# Tuning a nanobody against UPF0235 protein GX547_10685

The target is UPF0235 protein GX547_10685, from the PVC group.

Target sequence: MPGETPQLAITARPGGIELRVKVVPGASRSRLAGRLGDALKVAVAAPPEGGKANAALIELLASALGVKRADVAVVSGHGNPLKRVSVNGISVADARARLSGAE

Starting nanobody, numbered sequentially along the chain: QVQLVESGGGLVRTGGSLRLSCAASGSISSNNLMKWYRQAPGLQREWIATIPSTGLILYASSVEGRFTGSRENEETVYLYLNNLEPEDTAVYYCEVLDLSTSQRYWGQGTQVTVSS

Here is the predicted structure of the unmutated complex.
Amino acid sequence: MPGETPQLAITARPGGIELRVKVVPGASRSRLAGRLGDALKVAVAAPPEGGKANAALIELLASALGVKRADVAVVSGHGNPLKRVSVNGISVADARARLSGAE
Amino acid sequence: QVQLVESGGGLVRTGGSLRLSCAASGSISSNNLMKWYRQAPGLQREWIATIPSTGLILYASSVEGRFTGSRENEETVYLYLNNLEPEDTAVYYCEVLDLSTSQRYWGQGTQVTVSS
Repeated sequence: MPGETPQLAITARPGGIELRVKVVPGASRSRLAGRLGDALKVAVAAPPEGGKANAALIELLASALGVKRADVAVVSGHGNPLKRVSVNGISVADARARLSGAE
Repeated sequence: QVQLVESGGGLVRTGGSLRLSCAASGSISSNNLMKWYRQAPGLQREWIATIPSTGLILYASSVEGRFTGSRENEETVYLYLNNLEPEDTAVYYCEVLDLSTSQRYWGQGTQVTVSS
């Protein structure tokens, strides 16, 4: 039923935000793929091997949120498709606005 | 205060192209998000693209590869619609979110009709 899912869970942290991301590897192209529960679903055009998928995720999120690659880090779940990701240099409101529609 | 005017809609045949424009007038900050939506008869409004002041332009999967957004300046964006299909028939709306004030503004829309 539409409207039952919570919003994307984006939380404030010093200097930025944190959000949860579900990674779908092996896509034909890297893109934001909507939402799974309160996590952002991200398809990446990289194999599931943790390092390659994480690098593709970081690059895509940095571009989508208008920050540098150095501002994005996987903080937990490096080998897990469900990850926590930190992003410096952006507010919760700005991140939510940029991701709205694509989530 | 801020007024948005979409233009460039029209009637085209399948496979055709159009350029839509959205121009904001009035005072809007350089830190803004301009978005395109569309609404076909009887359907919910569908997000199409987000054109931020900085960063990647995002597209809905239904139009990625066929539609291209661009930003001319802080107040004007375009949406190039290529390889149009009858399912692209809709009223196309522009929204701007001023990130400095959190104010949202909508245009009145421009009709795109794709005939077979």

Every structure and binding outcome here is computed from a model of the interface, not measured.

## CDR1 and CDR2 at the target's helices

The first mutant combines L33→G in CDR1 with T54→S and L58→D in CDR2. L33 rests against target A97 and R98, T54 hydrogen-bonds to target R98, and L58 meets target L32. Set against the starting sequence, it shows a predicted loss in affinity. No reliable pose emerges. Removing two leucines may cost too much nonpolar contact.

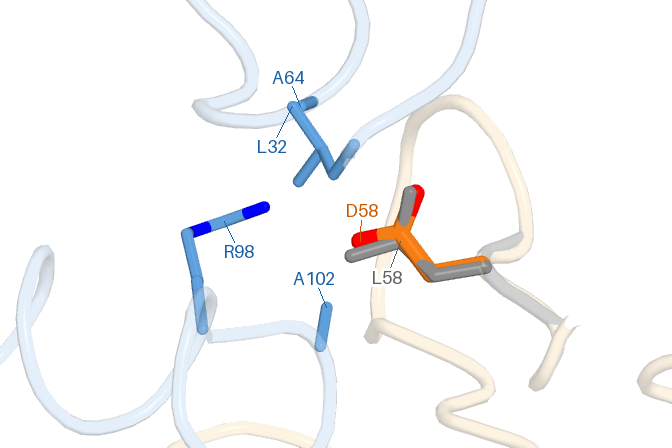
L58→D overlaid on the parent's pose near target L32, A64 and R98, with the old side chain gray, the new one orange and target residues blue. Throughout, dashed lines are the polar contacts of just the one model drawn; only those that persist from model to model count as bonds in the text.

Next come T50→I, T54→A and G55→R, all in CDR2. T54 bonds to target R98, which T50 and G55 only graze. This mutant is expected to associate less readily than the parent sequence, the best design so far. Its placement is uncertain, so the cause is unclear.

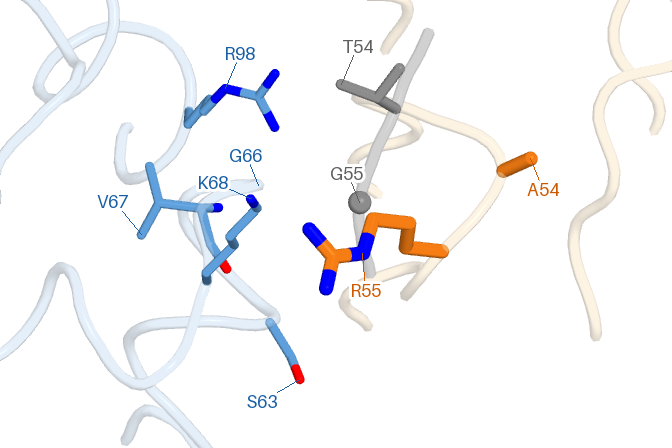
G55→R and T54→A overlaid on the parent's pose near target S63, K68 and R98.

T54→E alone replaces that same partner of target R98. It would seem to leave predicted affinity higher, and it becomes the parent sequence. E54 merely brushes target S63, but the nanobody shifts. Its K35 and Y37 gain hydrogen bonds to the backbone of target R98 and S100, respectively, and its P52 settles against target S63. The benefit probably comes from this repositioning.

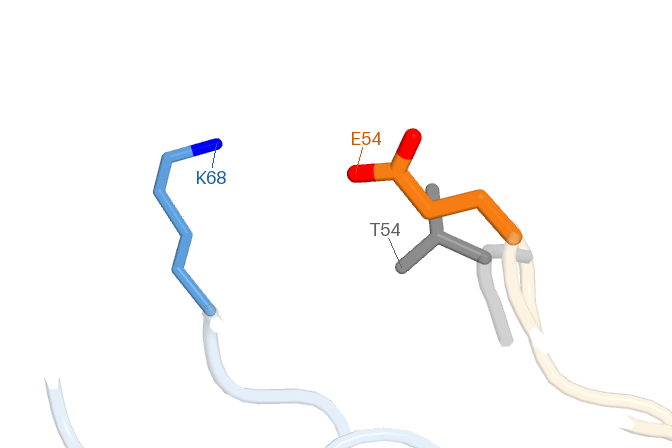
T54→E near target K68, with the old binder overlaid on the new pose.

L33→V shortens a side chain that leans on target R98. The model has the nanobody binding much less tightly, with no dependable pose. Valine branches close to the backbone and may lack the reach this site needs.

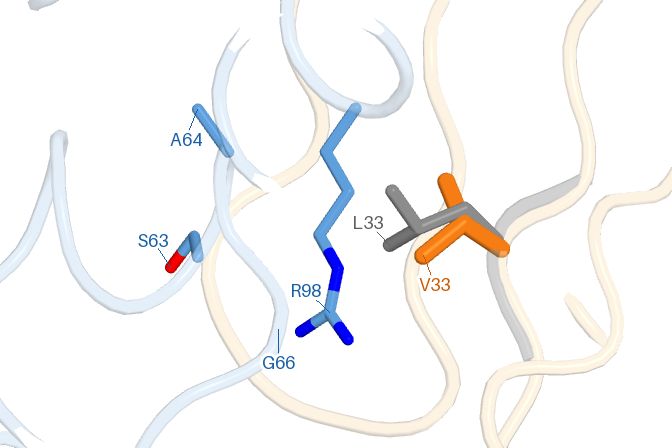
L33→V overlaid on the parent's pose near target A64, G66 and R98.

L56→R and Y59→W alter CDR2. L56 lies against target E59 and L60, with a backbone hydrogen bond to target S63, while Y59 contacts target R29. The pair brings a large predicted loss in affinity. The pose is unresolved, though arginine may be a poor substitute for compact, nonpolar packing at 56.

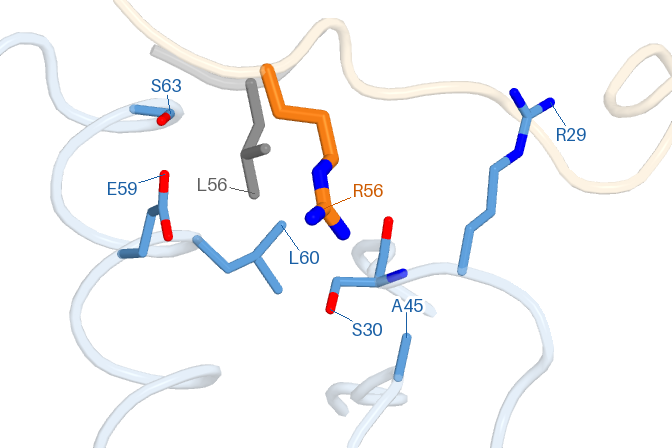
L56→R overlaid on the parent's pose near target R29, E59, L60 and S63.

## CDR3 and target D94

In CDR3, L99→F changes a residue touching target G66 and R98, and S102→R replaces a hydrogen-bond partner of target D94. This mutant is predicted to associate more readily than the parent sequence, and both mutations are kept. F99 retains the leucine's contacts, while R102 forms a salt bridge with target D94. Charge pairing is a plausible explanation, although the larger ring could also contribute.

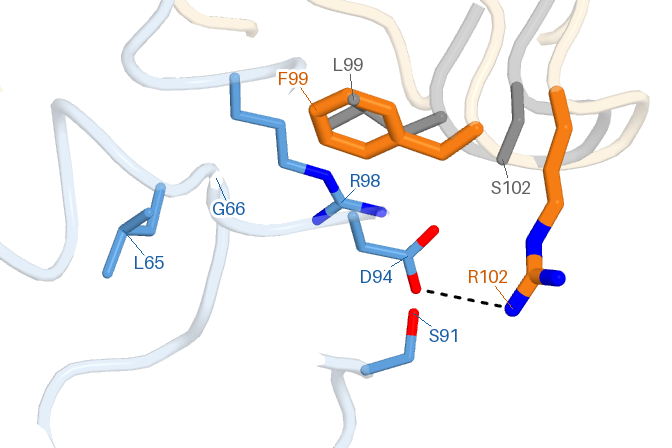
L99→F and S102→R near target G66, D94 and R98.

## The surface around target S63 and A64

P52→Y, G55→K and Y59→E come together in CDR2. P52 sits against target S63, G55 skims target E59 and S63, and Y59 contacts target R29. They appear to leave predicted affinity lower. Y52 reaches target L32, A64 and R98, but K55 makes little contact and the binder's E59 makes none consistently. The pose shifts, breaking the K35 and Y37 bonds to the target backbone, which may outweigh the new contacts.

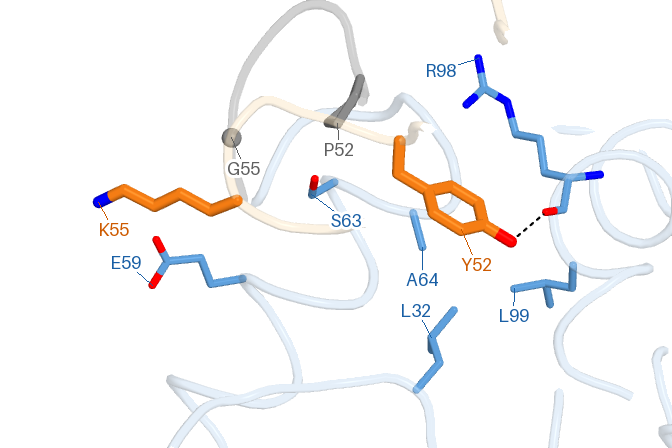
P52→Y and G55→K near target L32, S63, A64 and R98.

L33→Q replaces a leucine that now only grazes target S63, A64, G66 and R98. By prediction, the nanobody binds more tightly, and this becomes the parent sequence. Q33 packs against target R98 and hydrogen-bonds to the backbone of both A64 and R98. Glutamine seems to offer reach plus an amide that bridges two helices. Framework S61 also gains a hydrogen bond to target R31.

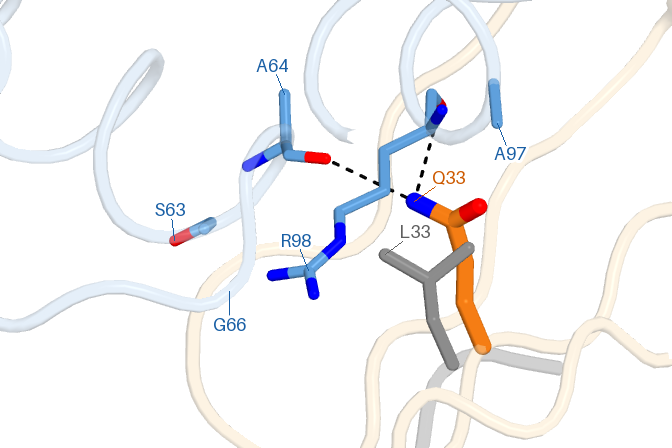
L33→Q near target A64, A97 and R98.

The next mutant carries G55→F, L58→F and Y59→G. G55 is just within reach of target S63, L58 nestles among target L32, L60 and A64, and Y59 meets target R29. The computed result is a large loss in affinity. F55 picks up target L60 and S63, but F58 and G59 make only glancing contacts, and the K35 bond to target R98 and Y37 bond to target S100 disappear. A ring may be too bulky at 58.

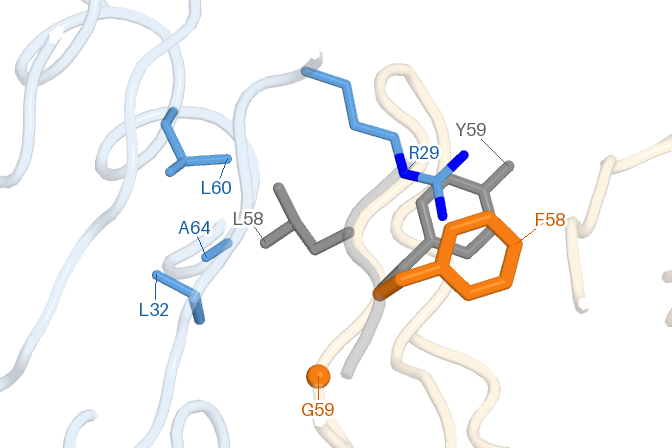
L58→F and Y59→G near target R29, L32, L60 and A64.

## CDR2 and CDR3 at target E59, S63 and D94

G55→D, L56→I and R102→A span both loops. G55 skims target S63, L56 touches target E59 and bonds through its backbone to S63, and R102 pairs with target D94. The mutant is modelled as associating far less readily than the parent sequence. D55 contacts target S63, and I56 meets target L60 while keeping the backbone bond, but A102 has no steady partner. The missing salt bridge could be responsible, as could placing an aspartate near acidic target E59.

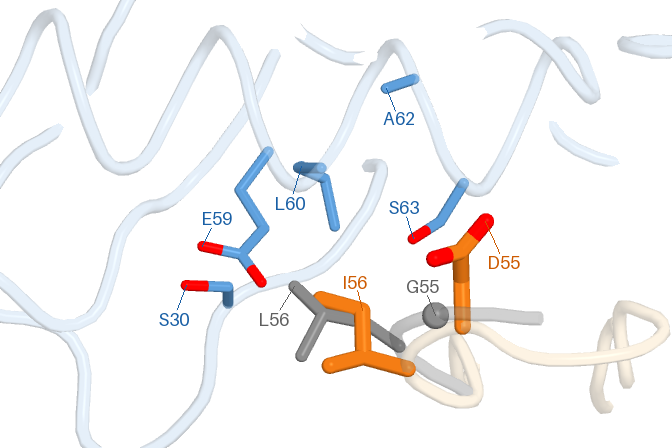
L56→I and G55→D near target E59, L60 and S63.

L56→I is then tried alone, at the same contact with target E59 and S63. It would seem to leave predicted affinity about where it was, and is not adopted. I56 keeps both contacts and adds target L60. The preceding loss therefore probably involves G55→D, R102→A or both.

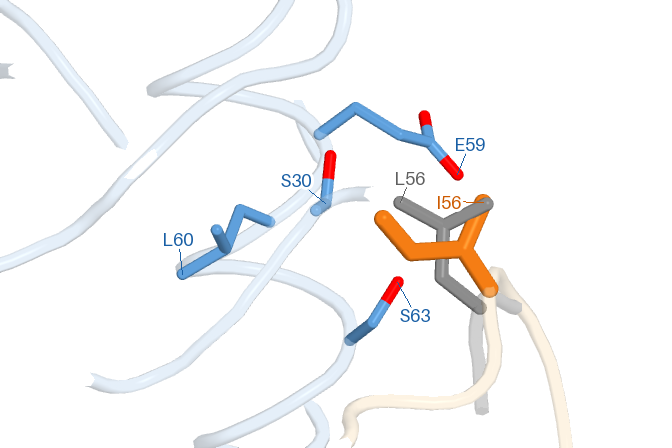
L56→I near target S30, E59, L60 and S63.

Pairing L56→I with R102→K also changes the partner of target D94. The nanobody is expected to bind about as tightly, so the parent sequence stays. I56 behaves as before and K102 preserves the salt bridge, suggesting that either positively charged side chain will serve.

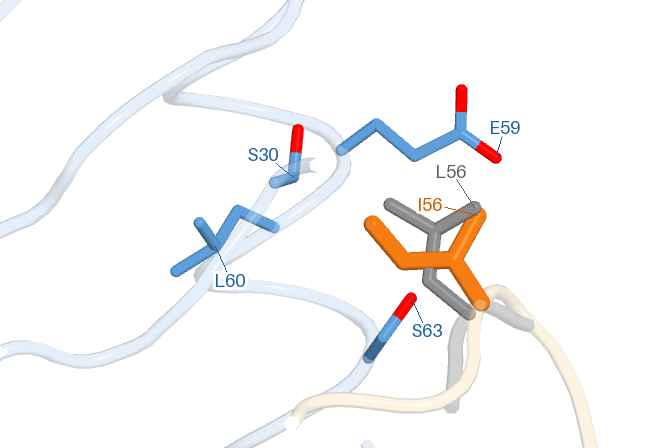
L56→I in the double mutant, near target E59, L60 and S63.

L56→G, Y59→L and R102→H alter the contacts with target E59 and S63, R29, and D94, respectively. Against the parent sequence, the prediction is a large loss in affinity. G56 has no lasting contact, L59 hardly reaches target R29, and H102 offers target D94 only a hydrogen bond. The pose shifts too. Weakening three anchors at once is the likely cause.

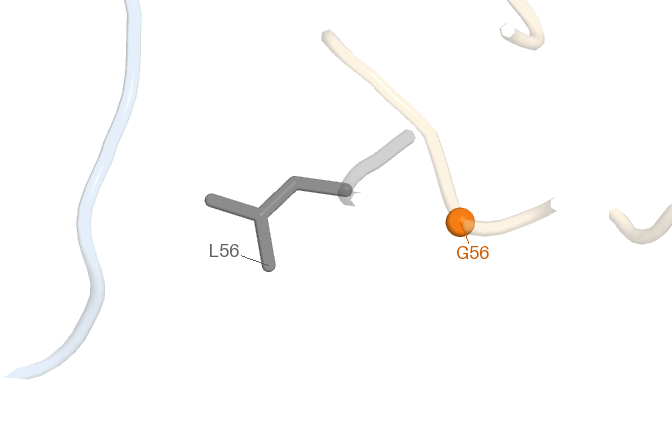
L56→G, with the old binder overlaid on the new pose and no target residue close enough to draw.

## CDR2 at target R29 and L32

L56→I now joins L58→V and Y59→W. L56 contacts target E59 and S63, L58 sits among target L32, L60 and A64, and Y59 rests on target R29. This mutant is predicted to associate more readily, and all three mutations carry forward. I56 again adds target L60, and V58 keeps the leucine's partners while adding target S63. W59 stays on target R29 and gains a backbone-to-backbone hydrogen bond with target L32.

Since L56→I alone is neutral, the gain probably involves 58, 59 or the combination. Tryptophan's acceptance here also points to L56→R as the likelier problem in their earlier pairing.

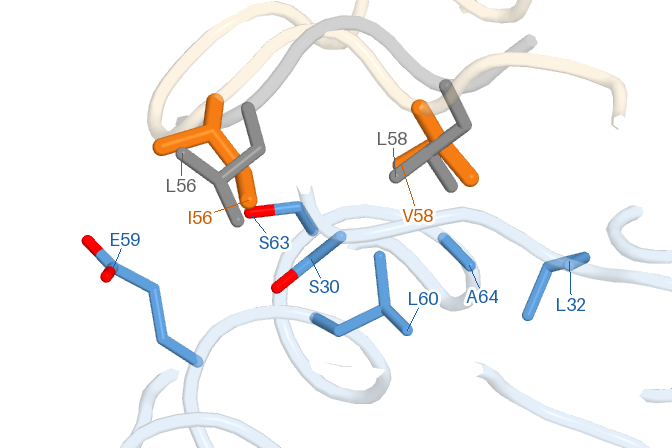
L58→V and L56→I near target L32, L60, S63 and A64.

## CDR3 and CDR1 around target R98

F99→Q and R102→N replace the ring against target G66 and R98 and the salt bridge to target D94. They appear to leave predicted affinity far lower. The model finds no convincing pose, perhaps because neutral amides supply neither the nonpolar surface nor the charge.

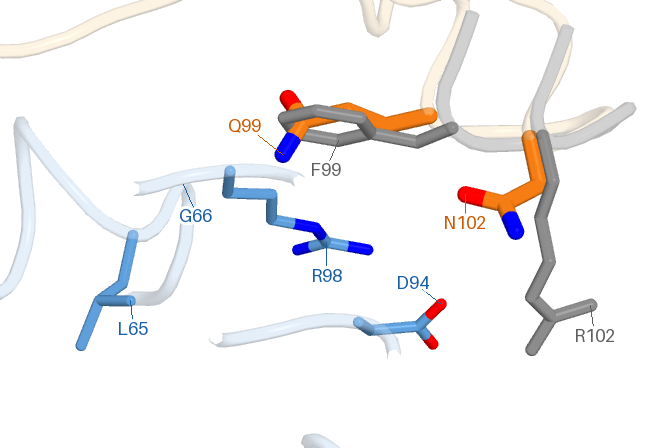
F99→Q and R102→N overlaid on the parent's pose near target G66, D94 and R98.

Q33→W replaces the residue bonded to the backbone of target A64 and R98. The nanobody is predicted to bind much less tightly, and cannot be placed with confidence. A rigid indole probably crowds the site and cannot reproduce glutamine's bonds.

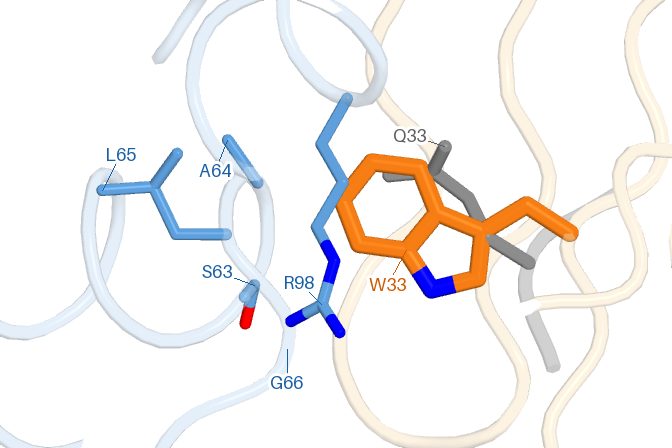
Q33→W overlaid on the parent's pose near target A64, G66 and R98.

## What this target wants from a binder

The best design carries L33→Q, T54→E, L56→I, L58→V, Y59→W, L99→F and S102→R. Its interface is confidently modelled, and its predicted binding is far better than the start's.

Final sequence: QVQLVESGGGLVRTGGSLRLSCAASGSISSNNQMKWYRQAPGLQREWIATIPSEGIIVWASSVEGRFTGSRENEETVYLYLNNLEPEDTAVYYCEVLDFSTRQRYWGQGTQVTVSS

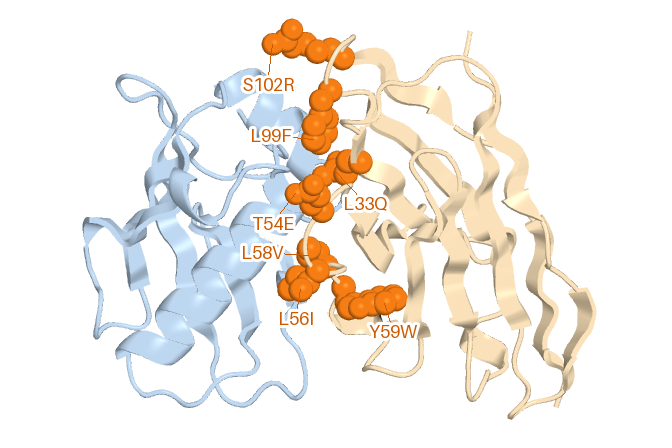
The final complex, with the target pale blue, the binder pale orange and side chains that differ from the start as orange spheres.

The predictions favor hydrogen bonds to the target's backbone around A64, R98 and S100, supplied by binder Q33, K35 and Y37. They also favor moderate aliphatic side chains at binder 56 and 58, covering target L32 and the helix from E59 to A64, and an aromatic at binder 59 against target R29. In CDR3, they favor a hydrophobic residue at 99 against target G66 and R98, and arginine or lysine at 102 opposite target D94. Glutamate is preferred at binder 54, apparently for its effect on the pose.

The clearest substitutions to avoid are valine and tryptophan at binder 33. Replacing G55, putting arginine or glycine at 56, putting aspartate or phenylalanine at 58, and removing the charge at 102 also accompany predicted losses, though only in combinations that leave their individual effects uncertain.